The target was a phage protein with this sequence: MAFRDLIDDIDDVVFETLGDSARIEGREEPVLGMFAAPWLQPKLGKLNTGLREPRFEIRVSDSEGLKRGLLVSVDLPALDGGGDYDLLQLEPSGDGLVALILRLRP

The starting nanobody, numbered sequentially along its chain, was: QVQLVETGGGLVQPGGSLKLSCAASGSISGISSMGWYRQAPGKQRELVATMFSSGSSYSEDSVKGRFTISRDNAKNTVYLQMNSLKPEDTAVYYCNALRLGDSAEFYWGQGTQVTVSS

The two are predicted to dock like this:
Amino acid sequence: MAFRDLIDDIDDVVFETLGDSARIEGREEPVLGMFAAPWLQPKLGKLNTGLREPRFEIRVSDSEGLKRGLLVSVDLPALDGGGDYDLLQLEPSGDGLVALILRLRP
Amino acid sequence: QVQLVETGGGLVQPGGSLKLSCAASGSISGISSMGWYRQAPGKQRELVATMFSSGSSYSEDSVKGRFTISRDNAKNTVYLQMNSLKPEDTAVYYCNALRLGDSAEFYWGQGTQVTVSS
Repeated sequence: MAFRDLIDDIDDVVFETLGDSARIEGREEPVLGMFAAPWLQPKLGKLNTGLREPRFEIRVSDSEGLKRGLLVSVDLPALDGGGDYDLLQLEPSGDGLVALILRLRP
Repeated sequence: QVQLVETGGGLVQPGGSLKLSCAASGSISGISSMGWYRQAPGKQRELVATMFSSGSSYSEDSVKGRFTISRDNAKNTVYLQMNSLKPEDTAVYYCNALRLGDSAEFYWGQGTQVTVSS
């Protein structure tokens, strides 16, 4: 059994156990998600040129009321992409997730 | 506005089956997903299963293999086939629609009670 197969089987466990955290404007509690940025994941540039922005994928159940322009503060070290982002748009991601498309605030 | 009307709830014995229906009407263009949440007494509402407009679907681990979500696009209706029901499935089941635009908007049905008891 390849390591890749095991990772697929535990994606939900990885999400809840090792998922990243972000604070989103208007929410009292941090939101769990999976952060990805073009400079951190070499395969992101191969998927879609329009998907070269940082993104934070969250459960669809956590998406209600989020809108463009909200502050999203990703709780990671700066070298791993942590920082303050503008929410640019929301996209369906499948598998019960919504992707928050982000832009780093100056 | 999107209006969601659920049907199909009821009382059933453990091991039984129910099929829920949710018909959407109103301004339904732009709906990104339709699905089902449930809320048991004293607990938070949780996602059960959802179907995206692309046709892909997702079900929570606790119901995988027992619940199947399906869709009839001509009727703007999603269905939840619930098999092998257990007492822990007892809850009010709510149809939900998600529209993604400048904001993520949720629309809810009124809910239908599912009770699994011997």

Nothing here was measured: every structure and every effect on binding is a prediction.

The first candidate, Y58R, ranked far worse than the starting design. The binder's Y58, in CDR2, had rested against the target's loop residues D95 and G96, and with arginine no reliable binding pose emerged. A positive charge might seem suited to this acidic neighborhood, but it did not make up for the ring here.

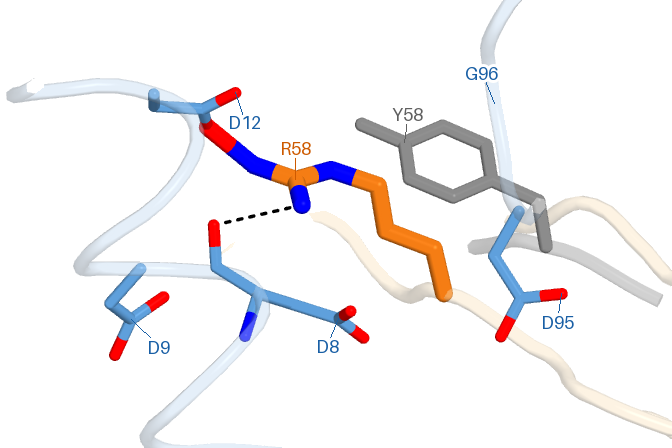
Y58R near target D8, D9, D12, D95 and G96, with the old side chain in gray, the new one in orange and target residues in blue. Only one of the repeated predictions is pictured each time, with dashes for its possible hydrogen bonds; the text goes by what most predictions agree on, which may be fewer bonds.

Y58H ranked better and became the working design. Histidine kept the contact with target D95 and G96 and added a hydrogen bond to target D9, suggesting that a smaller, polar ring suited this setting. Nearby, the binder's F52 reached target L97, and its S56 gained a hydrogen bond to the backbone of target D95.

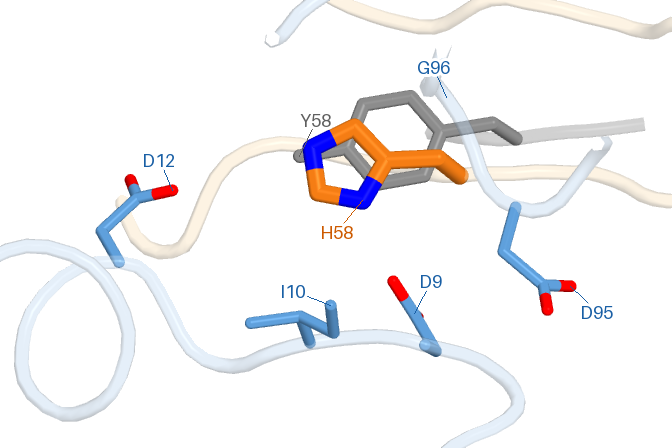
Y58H beside target D9, D95 and G96.

With H58K, computed binding went down sharply. Lysine removed the ring that had bridged target D9 and the D95–G96 loop, and the complex could no longer be modeled with confidence. As with arginine, a flexible cation seemed a poor replacement while the rest of CDR2 stayed as it was.

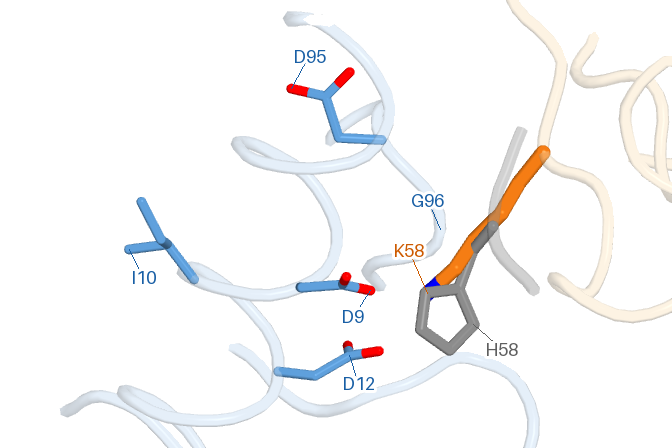
H58K near target D9, D12, D95 and G96.

S103H, in CDR3, ranked far worse. The binder's serine had lain against target K67, whereas histidine gave no dependable pose. The larger side chain may have been hard to accommodate so close to the target's loop.

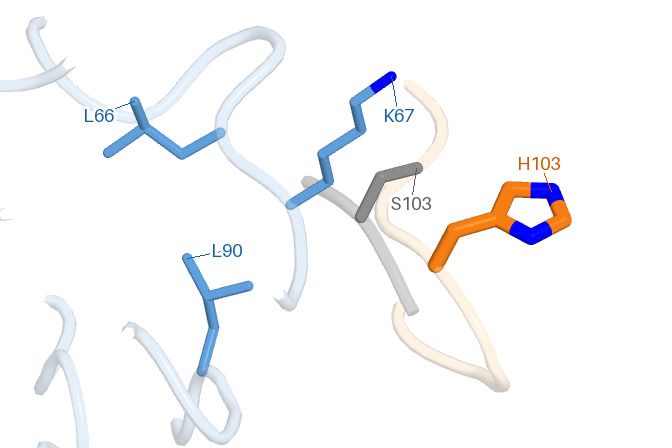
S103H overlaid on the earlier pose, with target L66, K67 and L90.

S56Y sent computed binding steeply down. The binder's S56 had touched target G94 and hydrogen-bonded to both the side chain and backbone of target D95. Tyrosine instead lay against D95 and G96 and bonded to the backbone of target D8, while the binder's F52 lost target P92, G94 and L97. In this version of CDR2, the new ring apparently made its contacts at a neighbor's expense.

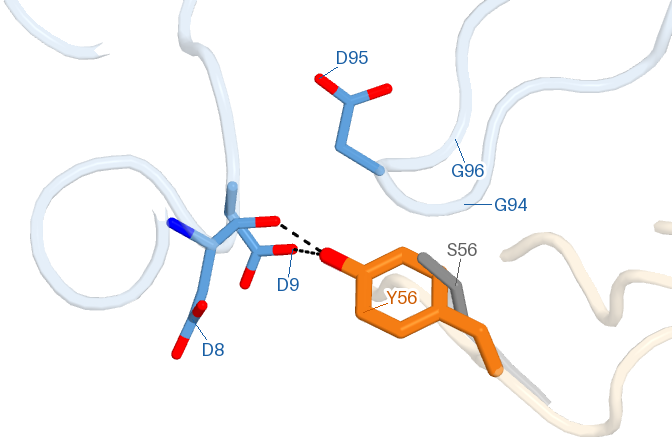
S56Y among target D8, G94, D95 and G96.

A104V also ranked far worse, leaving the pose uncertain. The binder's A104, in CDR3, had sat against target S63 and formed backbone hydrogen bonds with target G65 and L66. Such pairing brings two chains close together, and a branched side chain probably did not fit.

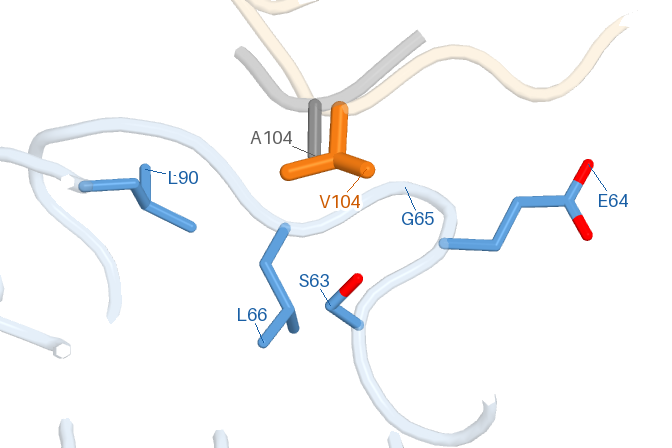
A104V beside target S63, G65 and L66.

For S56N, computed binding fell a long way. Although asparagine can form hydrogen bonds, it reproduced neither of serine's bonds to target D95 and only grazed target G94. The binder's F52 also lost target L97. Polarity alone was evidently not enough at this position.

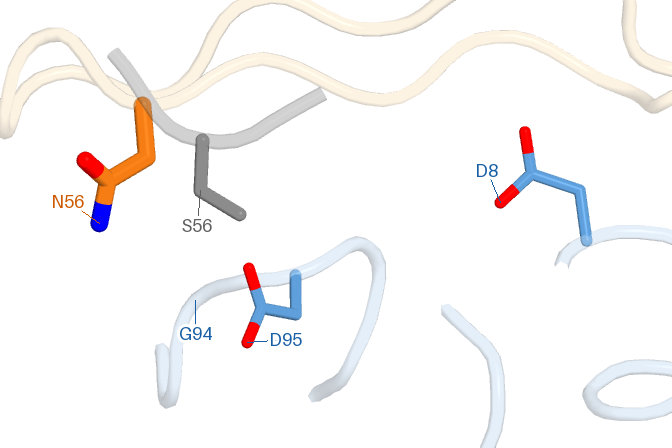
S56N near target D8, G94 and D95.

D102T ranked far worse and yielded no trustworthy pose. In the working design, the binder's D102, in CDR3, made a backbone hydrogen bond with target R68, and in the starting design it had also formed a salt bridge there. Threonine could in principle keep the backbone bond, so the lost charge or the added branching was the likelier cause.

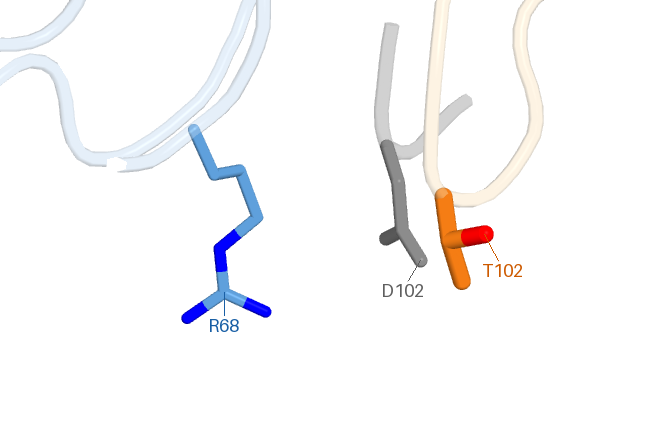
D102T overlaid on the earlier pose, next to target R68.

With F52W, computed binding went up, and this candidate became the working design. In CDR2, phenylalanine had touched target V60, P92, G94, G96 and L97; tryptophan kept V60, P92 and G96. Elsewhere, the binder's G101 gained a backbone hydrogen bond with target L90 and its F106 reached target S63, while backbone bonds to target D95 and G65 were lost. The broader ring may have helped by changing how the binder sat on this largely nonpolar patch.

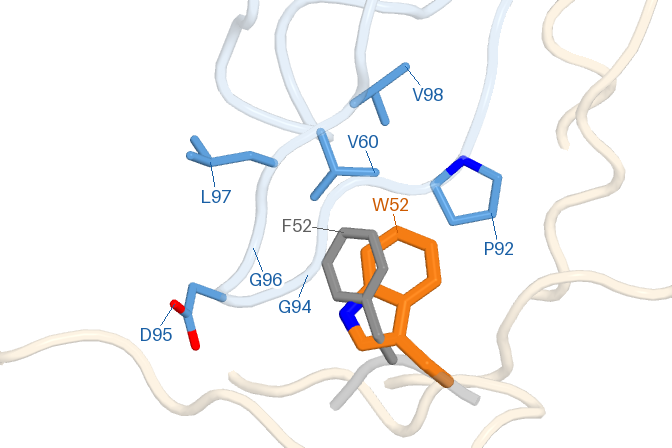
F52W with target V60, P92, G94, G96 and L97.

S56Y + H58K ranked better and was carried forward alongside W52. The binder's S56 no longer had a stable contact, and its H58 lay against target D95 and G96. After the change, Y56 took over that surface and K58 made no lasting contact. Each substitution had been very costly alone, when the binder still had F52. The pair may have worked by handing a single ring site from position 58 to 56, although W52 could also have contributed, and neither substitution could be credited separately.

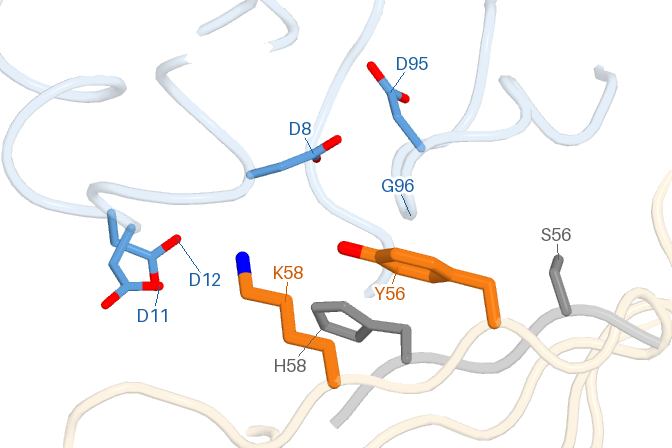
S56Y + H58K near target D8, D12, D95 and G96.

F106H ranked about the same, so the working design kept phenylalanine. The binder's F106, in CDR3, had covered target V60, S63 and E64. Histidine retained E64, lost V60 and hydrogen-bonded to S63, apparently an even trade of nonpolar contact for a polar one.

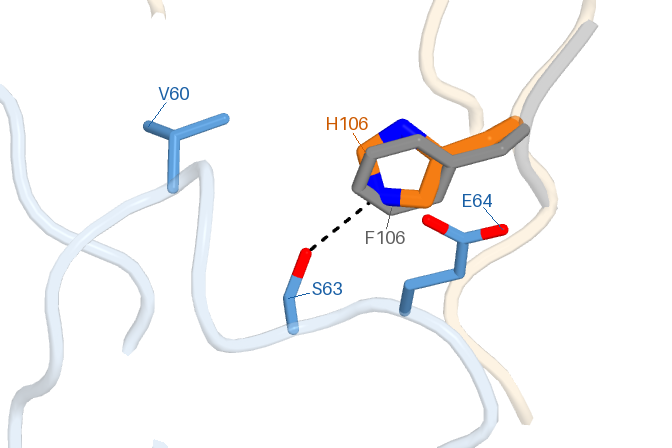
F106H beside target V60, S63 and E64.

Y56D brought computed binding down heavily. Aspartate gave up the tyrosine's contact with target D95 and G96 and merely brushed target G94. The binder's G101 lost its backbone bond with target L90, although its A104 regained one with target G65. Removing the ring and putting a negative charge near an acidic loop probably both hurt.

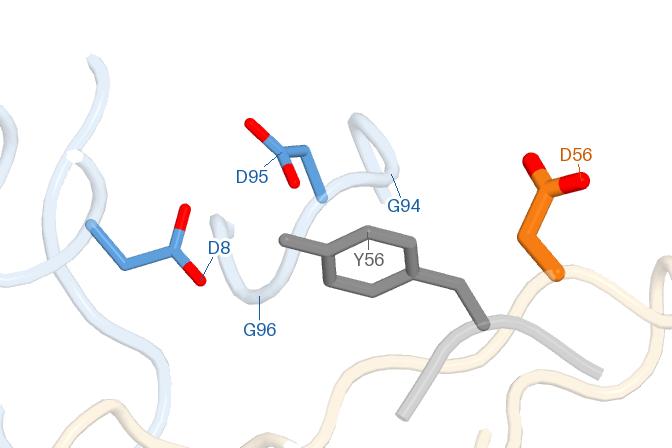
Y56D near target G94, D95 and G96.

G101W + D102E ranked far worse. The binder's G101 had paired with the backbone of target L90, and its D102 had held target R68 through both a backbone bond and a salt bridge. Tryptophan found no stable contact, and glutamate only skimmed target K67, R68 and L90. Keeping the negative charge therefore did not preserve this part of CDR3's interface, though the fault could have lain with either substitution.

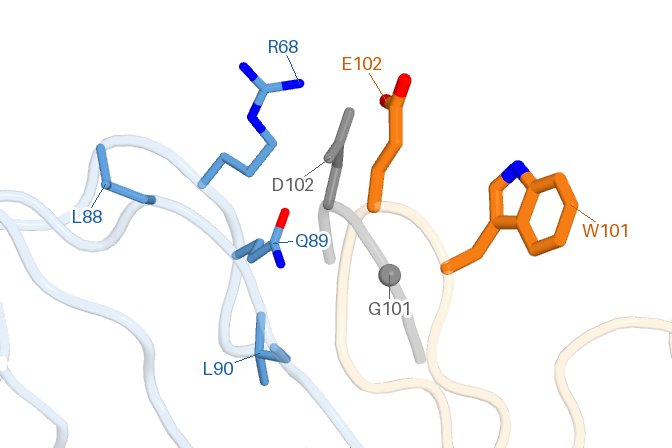
G101W + D102E near target R68, L88, Q89 and L90.

D102V + F106L produced a large drop in computed binding, with no credible pose. Valine could not form the salt bridge to target R68, and leucine replaced the ring that had covered target V60, S63 and E64. The earlier threonine result made position 102 a suspect, but leucine's share remained unknown.

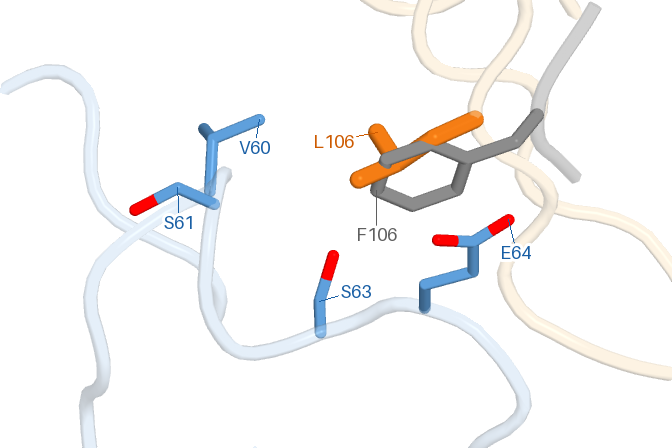
F106L beside target V60, S61, S63 and E64.

L100T + D102I likewise ranked far worse, and its pose was unresolved. The binder's L100, in CDR3, had nestled against L90, E91, P92 and V98 on the target's strands. Threonine offered that patch less nonpolar surface, while isoleucine removed the charge facing target R68. Either change could have been responsible.

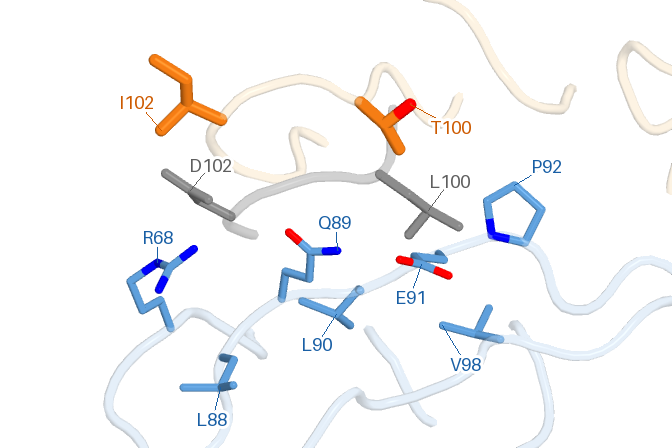
L100T + D102I overlaid on the earlier pose, with target R68, L90, E91, P92 and V98.

With S54D, computed binding went down. The binder's S54, in CDR2, had no consistent contact, whereas aspartate formed a salt bridge with target R68, but with the binder in a different pose. Since R68 had been the partner of the binder's D102, the added acid may have favored a competing, poorer arrangement.

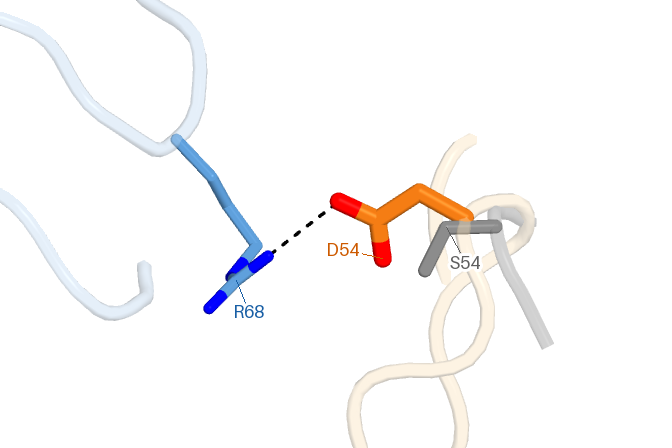
S54D with target R68, the previous binder overlaid on the new pose.

L100Y ranked far worse, with no well-defined complex. This time the leucine facing target L90, E91, P92 and V98 was changed alone. A longer, rigid ring with a hydroxyl group probably matched that patch less well than leucine's compact aliphatic shape.

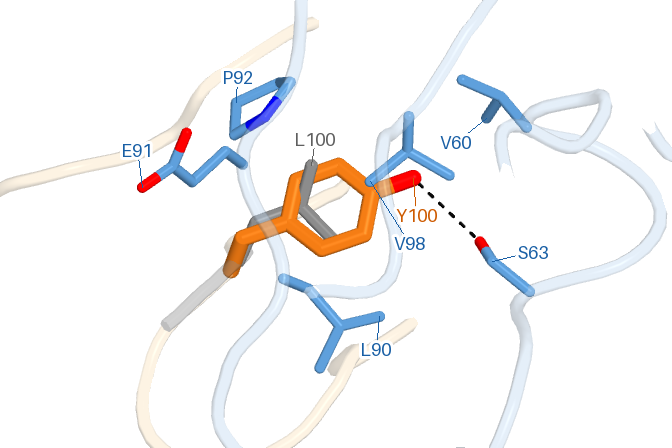
L100Y among target L90, E91, P92 and V98.

For W52Y + A104P, computed binding dropped steeply and no convincing pose remained. Tyrosine replaced the tryptophan lying on target V60, P92 and G96. Proline, which has no backbone NH and restricts the chain's shape, replaced the alanine paired with the backbone of target L66. Disrupting that pairing was a plausible cause, but the two effects were not separated.

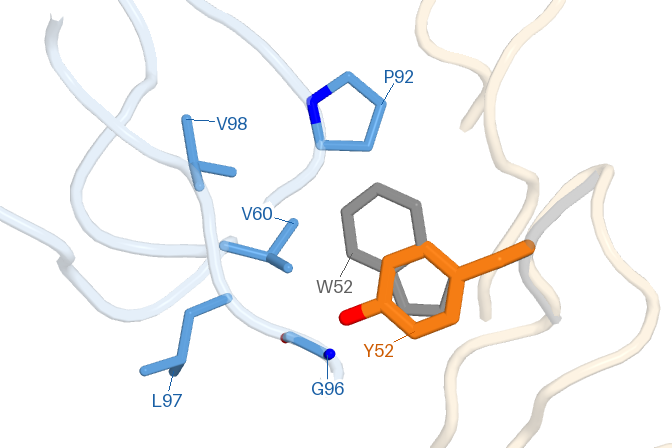
W52Y overlaid on the earlier pose, with target V60, P92 and G96.

Y56F + L100V ranked far worse, again without a reliable pose. Phenylalanine removed only the hydroxyl from the ring facing target D95 and G96, while valine shortened the side chain facing target L90, E91, P92 and V98. Both changes looked conservative, and the result did not reveal which mattered, though it fit a strict need for leucine at position 100.

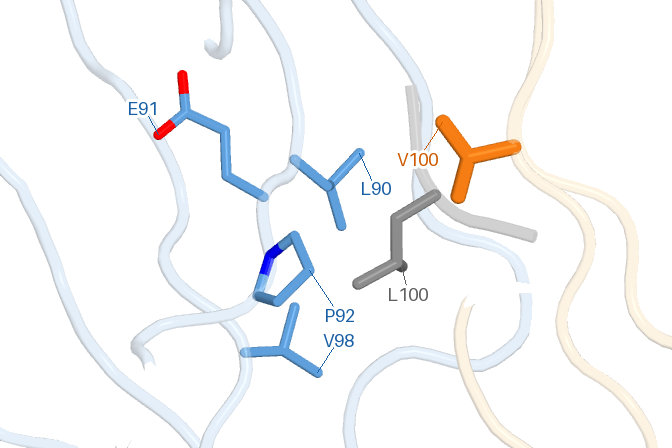
L100V overlaid on the earlier pose, with target L90, E91, P92 and V98.

The best design overall carried F52W + S56Y + Y58K relative to the start. It ranked far better than the starting nanobody, and its interface was predicted with confidence.

Its sequence was: QVQLVETGGGLVQPGGSLKLSCAASGSISGISSMGWYRQAPGKQRELVATMWSSGYSKSEDSVKGRFTISRDNAKNTVYLQMNSLKPEDTAVYYCNALRLGDSAEFYWGQGTQVTVSS

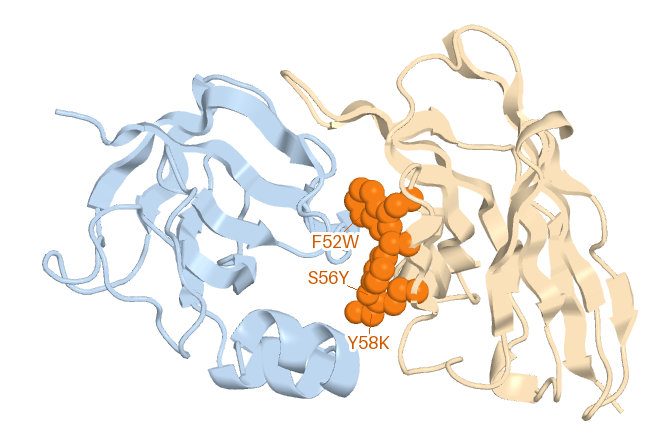
The final complex, with the target in pale blue, the binder in pale orange and side chains that differ from the start as orange spheres.

Against this target, the predictions favored a closely fitted CDR3. The binder's L100 covered the target's L90–P92 stretch and V98, small residues at 101 and 104 paired with the target's backbone, S103 lay against target K67, and D102 engaged target R68. Binder position 106 accepted either phenylalanine or histidine beside target S63 and E64.

In CDR2, the predictions favored tryptophan at 52, over target V60 and P92, and one ring against target D95 and G96, best supplied by Y56 in combination with K58. The framework's R45 formed a salt bridge with target E64, while its E60 and D61 remained close to like charges at target D11 and D12; none of these three binder positions was varied.

The predictions disfavored replacing the binder's L100 or D102, enlarging 103 or 104, adding an acid at 54 or 56, and removing the ring at 58 without supplying one at 56.